Scientist: The target is a ketopantoate reductase family protein from Lactobacillus helveticus: MKVTIVGGGNIGTQFAVHFAEKDHDVYIRTSKPSCFSSVLSIVNHNGDVIHQGKIKKATSSDKEAFENADLIFVTVPSFLMKKAADQMLPYLKKE

The starting minibinder is: GRVLTDEEIKELSDMIIEVVKEIKEEEGDKSAKVILGVDVSQLQKEFKKLKDEGKLDEFKERLKEKMLEFKKLMEERKKQ

Computed backbone of the complex, before any changes:
């Protein structure tokens, strides 16, 4: 499935890694795509890598993030939820 | 704000996918988009609590409700 994570925080990234390990096409919608590599890691408190996953793309493009997505997982804080909904809305309409 | 172990996040991730597949099957529409819009800190706390109580079936039902509630919110916005 195409899985889009909205928000580039630590928790959203951990979900992205686990979805990628299950061979989903994972996109991260973030305002800072240049901060992400295509291979993301989960590390423990000692800095040891415990999981890695290859995501399809980190992007600031709403079209790339939401077009043809099967699951959109919104991980932003509650007060940003309305803004996230507005950004998704054009891509949830039937074409 | 990590509340869950890595193994628990994997377990929750698997359950999210399971619920998405159930919703798509029940709607009979493989092109249906499913949106999970939640406070992730609260979701993790709720998952941990219900797992510790042996009530993951109840958590799965709550997760499905959150996805359906967001769908209703998006439909209301289409009317504006």
């Amino acid at each position: 499935m195409k899985v889009t994570i909205v928000g580039g925080g630590n928790i959203g990234t951990q979900f992205a890694v686990h979805f990628a390990e299950k061979d989903h096409d994972v996109y991260i919608r973030t305002s800072k795509p240049s901060c992400f590599s295509s291979v993301l890691s989960i590390v423990n408190h000692n800095g040891d890598v415990i999981h890695q996953g290859k995501i399809k793309k980190a992007t600031s493009s709403d079209k790339e993030a939401f077009e043809n997505a099967d699951l959109i997982f919104v991980t932003v804080p509650s007060f940003l939820m309305k803004k996230a909904a507005d950004q998704m809305l054009p891509y949830l309409k039937k074409e | 704000g990590r509340v869950l172990t890595d193994e628990e996040i994997k377990e929750l991730s698997d359950m999210i996918i399971e619920v998405v597949k159930e919703i798509k099957e029940e709607e009979g529409d493989k092109s249906a988009k499913v949106i999970l819009g939640v406070d992730v800190s609260q979701l993790q706390k709720e998952f941990k609590k219900l797992k510790d109580e042996g009530k993951l079936d109840e958590f799965k039902e709550r997760l499905k409700e959150k996805m359906l509630e967001f769908k209703k919110l998006m439909e209301e916005r289409k009317k504006q």

Colleague: Every structure and outcome here is a computed prediction, not a laboratory measurement.

Scientist: The first round makes Ser13Trp in binder helix 1, where serine rests on target Phe19, and Gly37Val in a loop grazing target Val74 and Met81. Is predicted binding less or more avid?

Colleague: Less avid. Val37 meets both neighbours, but Trp13 trades Phe19 for target Gln14, Phe15 and His18, and binder Leu12 loses Phe15. The bulky ring may crowd the helix.

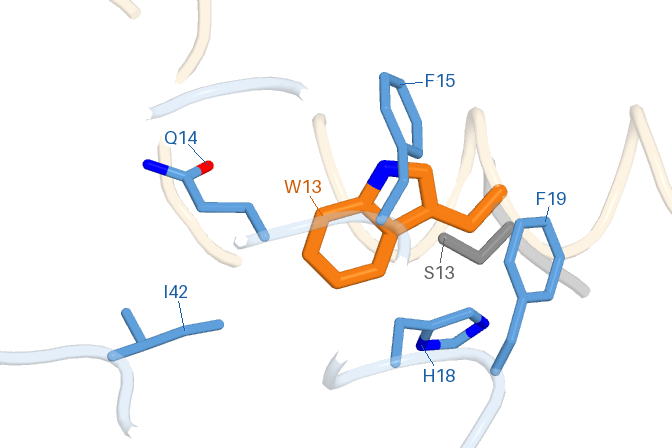
Ser13Trp, old side chain gray and new orange, with target Gln14, Phe15, His18 and Phe19 in blue. Throughout, dashed lines are the polar contacts of just the one model drawn; some don't hold up in repeat predictions, and the text doesn't count them.

Scientist: Back on the starting design, Gly37Leu comes with Met74Leu in helix 3, where methionine touches target Ala85, Leu89 and Leu92. Is modelled affinity lost or gained?

Colleague: Neither. Leu37 settles against target Val74 and Met81, while binder Leu74 keeps only Leu92. Gain and loss may cancel.

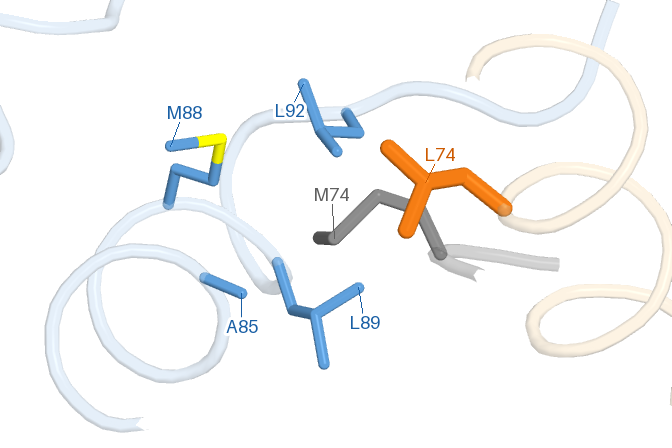
Met74Leu beside target Ala85, Met88, Leu89 and Leu92.

Scientist: In helix 1, binder Lys10 lies against target His18, near Lys22, while binder loop residue Ala32 brushes target Asp70. Do Lys10Arg and Ala32Gly improve predicted binding?

Colleague: No, they're roughly neutral. Arginine preserves the His18 contact and the positive charge beside Lys22, and glycine only skims the target, so little changes chemically.

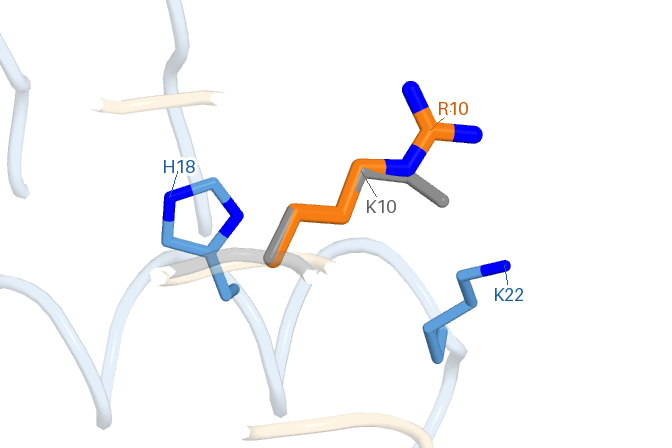
Lys10Arg beside target His18 and Lys22.

Scientist: Lys10Ser changes that same binder lysine, and Glu75Gln a helix 3 residue without a steady partner. Tighter or looser in the prediction?

Colleague: Tighter, and this becomes the current lead. Ser10 hydrogen-bonds to target Lys22, Gln75 touches target Glu95, and binder Ile16 gains target Leu71. Both substitutions plausibly relieve repulsion between like charges, though their contributions can't be separated.

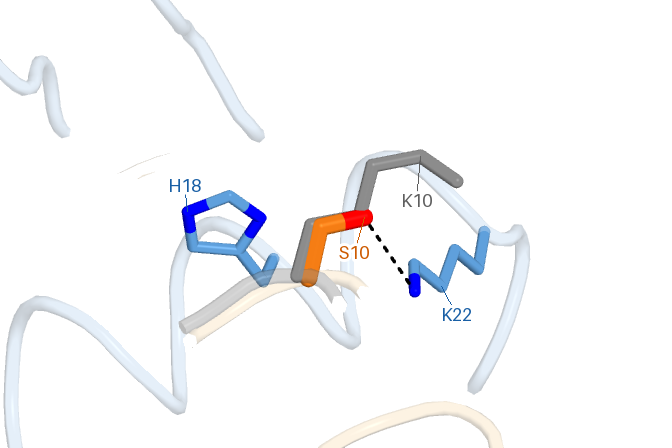
Lys10Ser beside target His18 and Lys22.

Scientist: Binder Asp6, in helix 1, hydrogen-bonds to target His18 and His51 and touches Ile50; Leu43, in binder helix 2, contacts target Phe73. With Asp6Glu and Leu43Asn, is binding expected to be less or more avid?

Colleague: Less avid. Glu6 hydrogen-bonds to target Gln14 and His18, while Asn43 has no lasting contact. Losing a hydrophobic partner for Phe73 is the likelier cost.

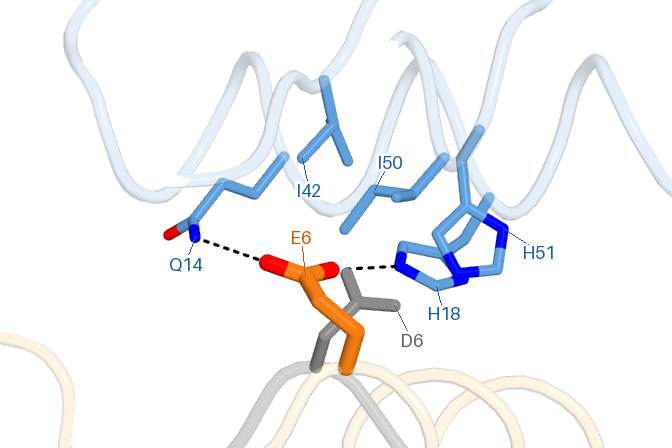
Asp6Glu among target Gln14, His18, Ile42, Ile50 and His51.

Scientist: Binder Lys21, in helix 1, touches target Met1. Leu36, in the binder's strand, pairs its backbone with target Ile72 and Val74 and contacts Phe73. Do Lys21Glu and Leu36Met lose or gain computed affinity?

Colleague: They lose a great deal. Both positions keep their partners, and only binder Ile16's contact with target Leu71 disappears, which hardly explains so large a drop.

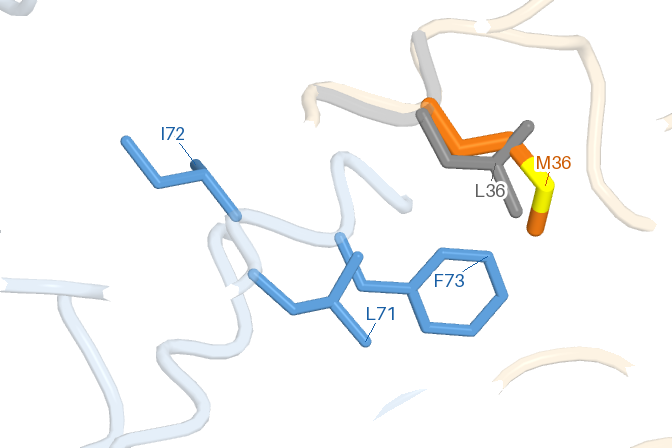
Leu36Met beside target Leu71, Ile72 and Phe73.

Scientist: Gly37His alters the loop near target Val74 and Met81, and Phe70Leu replaces a helix 3 ring touching target Met88. Does predicted binding improve?

Colleague: No, it worsens. His37 contacts both neighbours and hydrogen-bonds to Met81's backbone, but Leu70 finds no steady partner. Leucine may be too short to replace the ring.

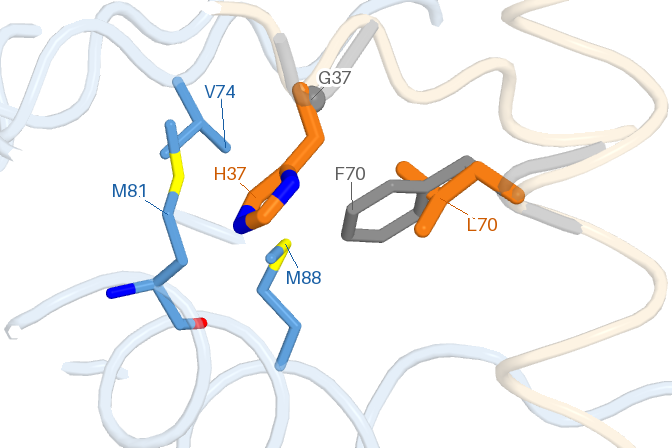
Gly37His and Phe70Leu beside target Val74, Met81 and Met88.

Scientist: Leu36Met now comes with Arg77Lys in helix 3, where arginine forms a salt bridge with target Asp86 and touches Lys82 and Leu89. Is modelled binding tighter or looser?

Colleague: Looser. Lys77 keeps the bridge and Leu89 but stops touching Lys82, and binder Ile16 again loses target Leu71. Flexible methionine may suit the strand less than branched leucine, although neither round isolates it.

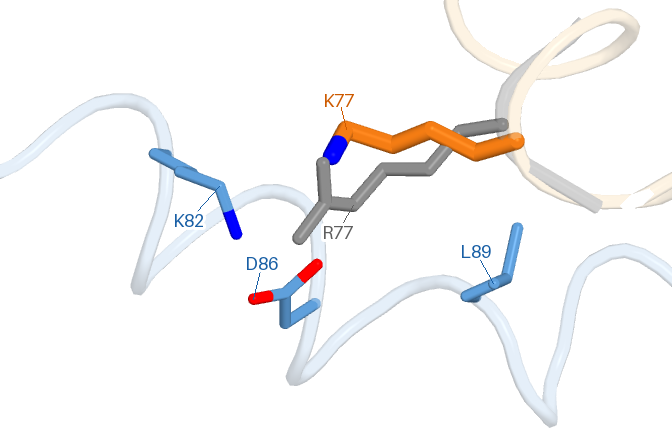
Arg77Lys beside target Lys82, Asp86 and Leu89.

Scientist: Ile17Leu changes a helix 1 residue touching target Met1, Phe19 and His24; Met74Ile revisits the contact with target Ala85, Leu89 and Leu92. Less or more avid in the prediction?

Colleague: Less avid. Both keep their partners, and Ile74 adds target Met88, but binder Ile9 loses target Gln14 and binder Arg77 stops touching target Lys82. Altered branching may nudge the helices.

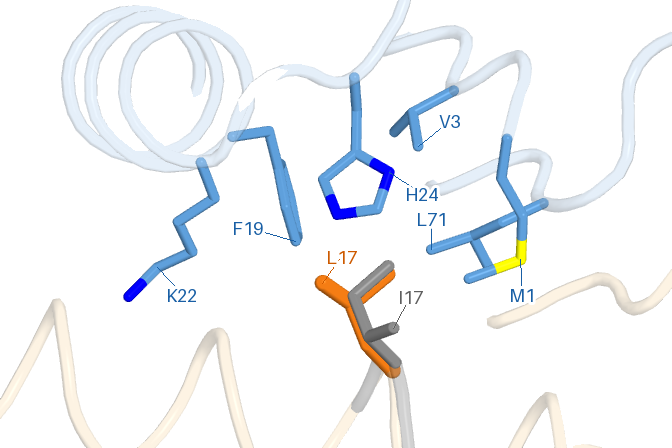
Ile17Leu beside target Met1, Phe19 and His24.

Scientist: Leu43Met changes the helix 2 partner of target Phe73. Lys78Leu replaces a helix 3 lysine that touches target Leu89 and Lys94 and hydrogen-bonds to the backbones of Leu89 and Leu92. Is computed affinity lost or gained?

Colleague: Gained, by a large margin, so both join the current lead. Met43 keeps Phe73, while Leu78 gives up the hydrogen bonds and nestles against Leu89, Leu92 and Lys94. That greasy patch probably prefers leucine, though either substitution could contribute.

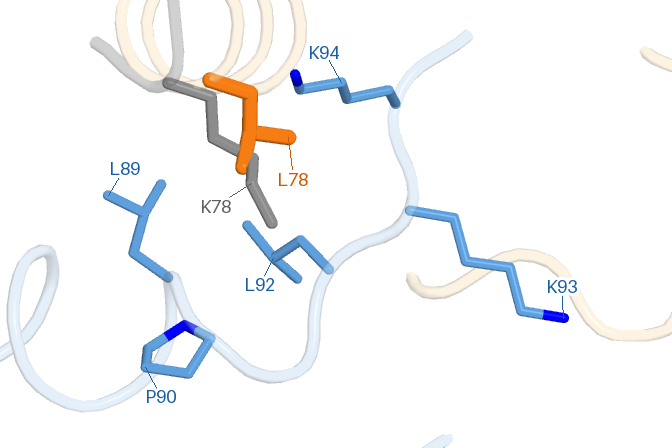
Lys78Leu beside target Leu89, Leu92 and Lys94.

Scientist: Arg2Tyr changes a loop residue with no steady contact, and Ser10Pro removes the serine bonded to target Lys22. Does predicted binding improve?

Colleague: No, it worsens. Tyr2 remains unengaged, Pro10 touches target His18 instead, and binder Asp6 loses its hydrogen bonds to target His18 and His51. Proline likely distorts helix 1.

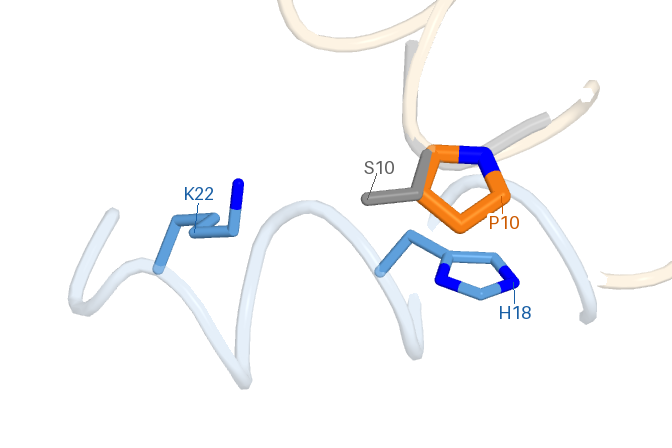
Ser10Pro beside target His18 and Lys22.

Scientist: Asp14Phe replaces helix 1's salt bridge partner for target Lys22, alongside Gly37Ser near target Val74 and Met81. Is modelled binding tighter or looser?

Colleague: Neither, really. Phe14 merely grazes Lys22, and Ser37 leans on Val74. The bridge may be dispensable, or its loss offset.

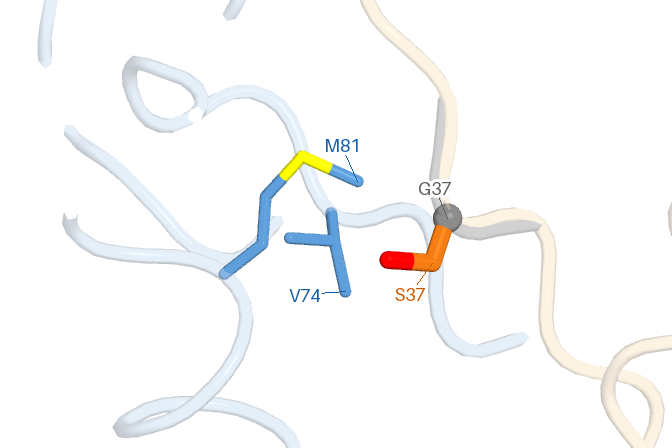
Gly37Ser beside target Val74 and Met81.

Scientist: Asp6Glu returns beside target His18, Ile50 and His51, with Asp39Glu in a loop brushing target Ser78. Is predicted binding less or more avid?

Colleague: About equally avid. Glu6 again bonds to target Gln14 and His18, while Glu39 has no stable contact. That points to Leu43Asn as the earlier liability.

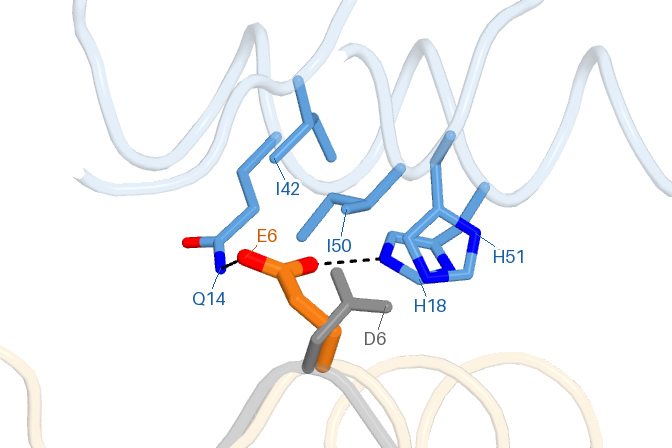
Asp6Glu among target Gln14, His18, Ile42 and His51.

Scientist: Asp6Ser changes that aspartate again, and Val40Thr a helix 2 residue touching target Ile11, Phe73 and Thr75. Any gain or loss in computed affinity?

Colleague: Neither. Ser6 still hydrogen-bonds to both target histidines, so charge seems optional there. Thr40 loses Ile11, perhaps balanced by binder Met43 reaching target Phe15.

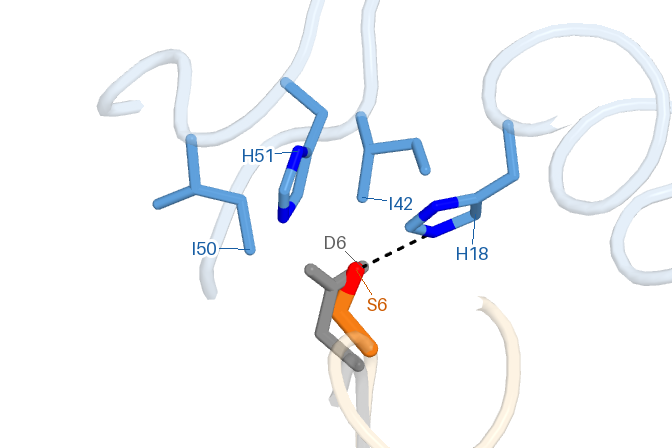
Asp6Ser beside target His18, Ile50 and His51.

Scientist: Arg2Pro alters the unengaged loop position, and Ile16Met a helix 1 residue against target Leu71 and Phe73. Does predicted binding improve?

Colleague: No, it's roughly neutral. Pro2 makes no steady contact, and Met16 keeps Phe73 while swapping Leu71 for target Phe15 and Phe19, apparently an even trade.

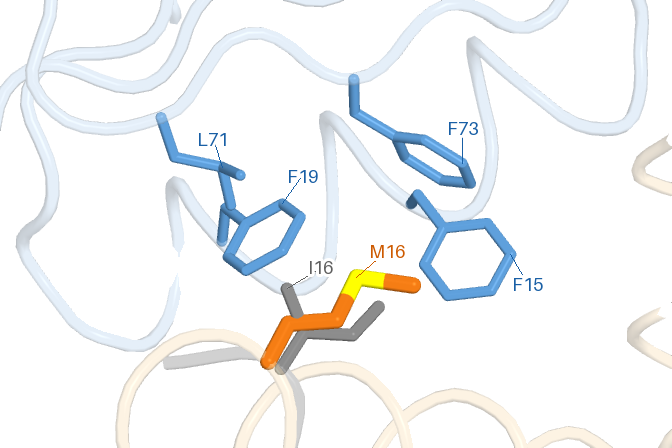
Ile16Met among target Phe15, Phe19, Leu71 and Phe73.

Scientist: Arg2Tyr returns with Val20Leu in helix 1, where valine touches target Met1 and Leu71. Tighter or looser in the prediction?

Colleague: Far looser. Tyr2 stays unengaged, Leu20 loses Leu71, and binder Lys71 loses its salt bridge to target Glu95. Leucine may be too large here, though Tyr2 appears in both this setback and an earlier one.

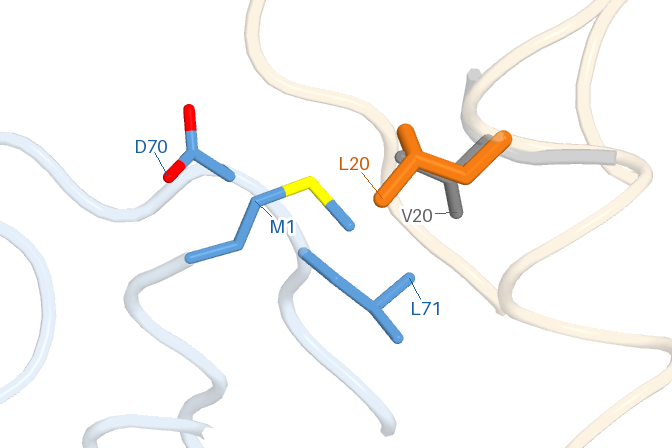
Val20Leu beside target Met1, Asp70 and Leu71.

Scientist: Which design is best overall?

Colleague: The one carrying Lys10Ser, Leu43Met, Glu75Gln and Lys78Leu, predicted to bind far better than the start: GRVLTDEEISELSDMIIEVVKEIKEEEGDKSAKVILGVDVSQMQKEFKKLKDEGKLDEFKERLKEKMLEFKKLMQERLKQ

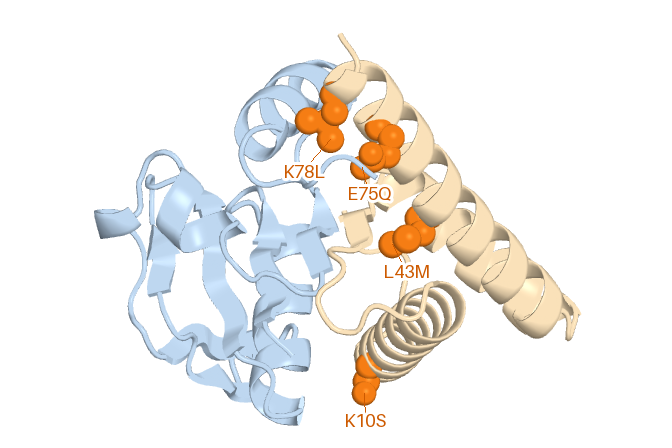
The final complex, target pale blue and binder pale orange, with substituted side chains as orange spheres.

Scientist: What does this target want from a binder?

Colleague: The predictions favor a strand, binder Val34 to Leu36, paired with the backbone of target Asp70, Ile72 and Val74 and flanked by hydrophobic helix faces. Binder Ile9, Leu12, Ile16, Ile17 and Val20 cover target Met1, Phe15, Phe19 and Leu71, and binder position 43 wants a nonpolar side chain against target Phe73. Binder Phe70, Met74 and Leu78 cover the patch from target Met81 to Leu92.

At the edges, they favor hydrogen-bonding side chains at binder positions 6 and 10, a neutral one at 75, and keeping Arg77 opposite target Asp86. They argue against like charges facing target Lys22, proline within helix 1, extra bulk at binder positions 13 and 20, methionine at 36 and a smaller residue at 70. Because substitutions come in pairs, each preference remains an inference.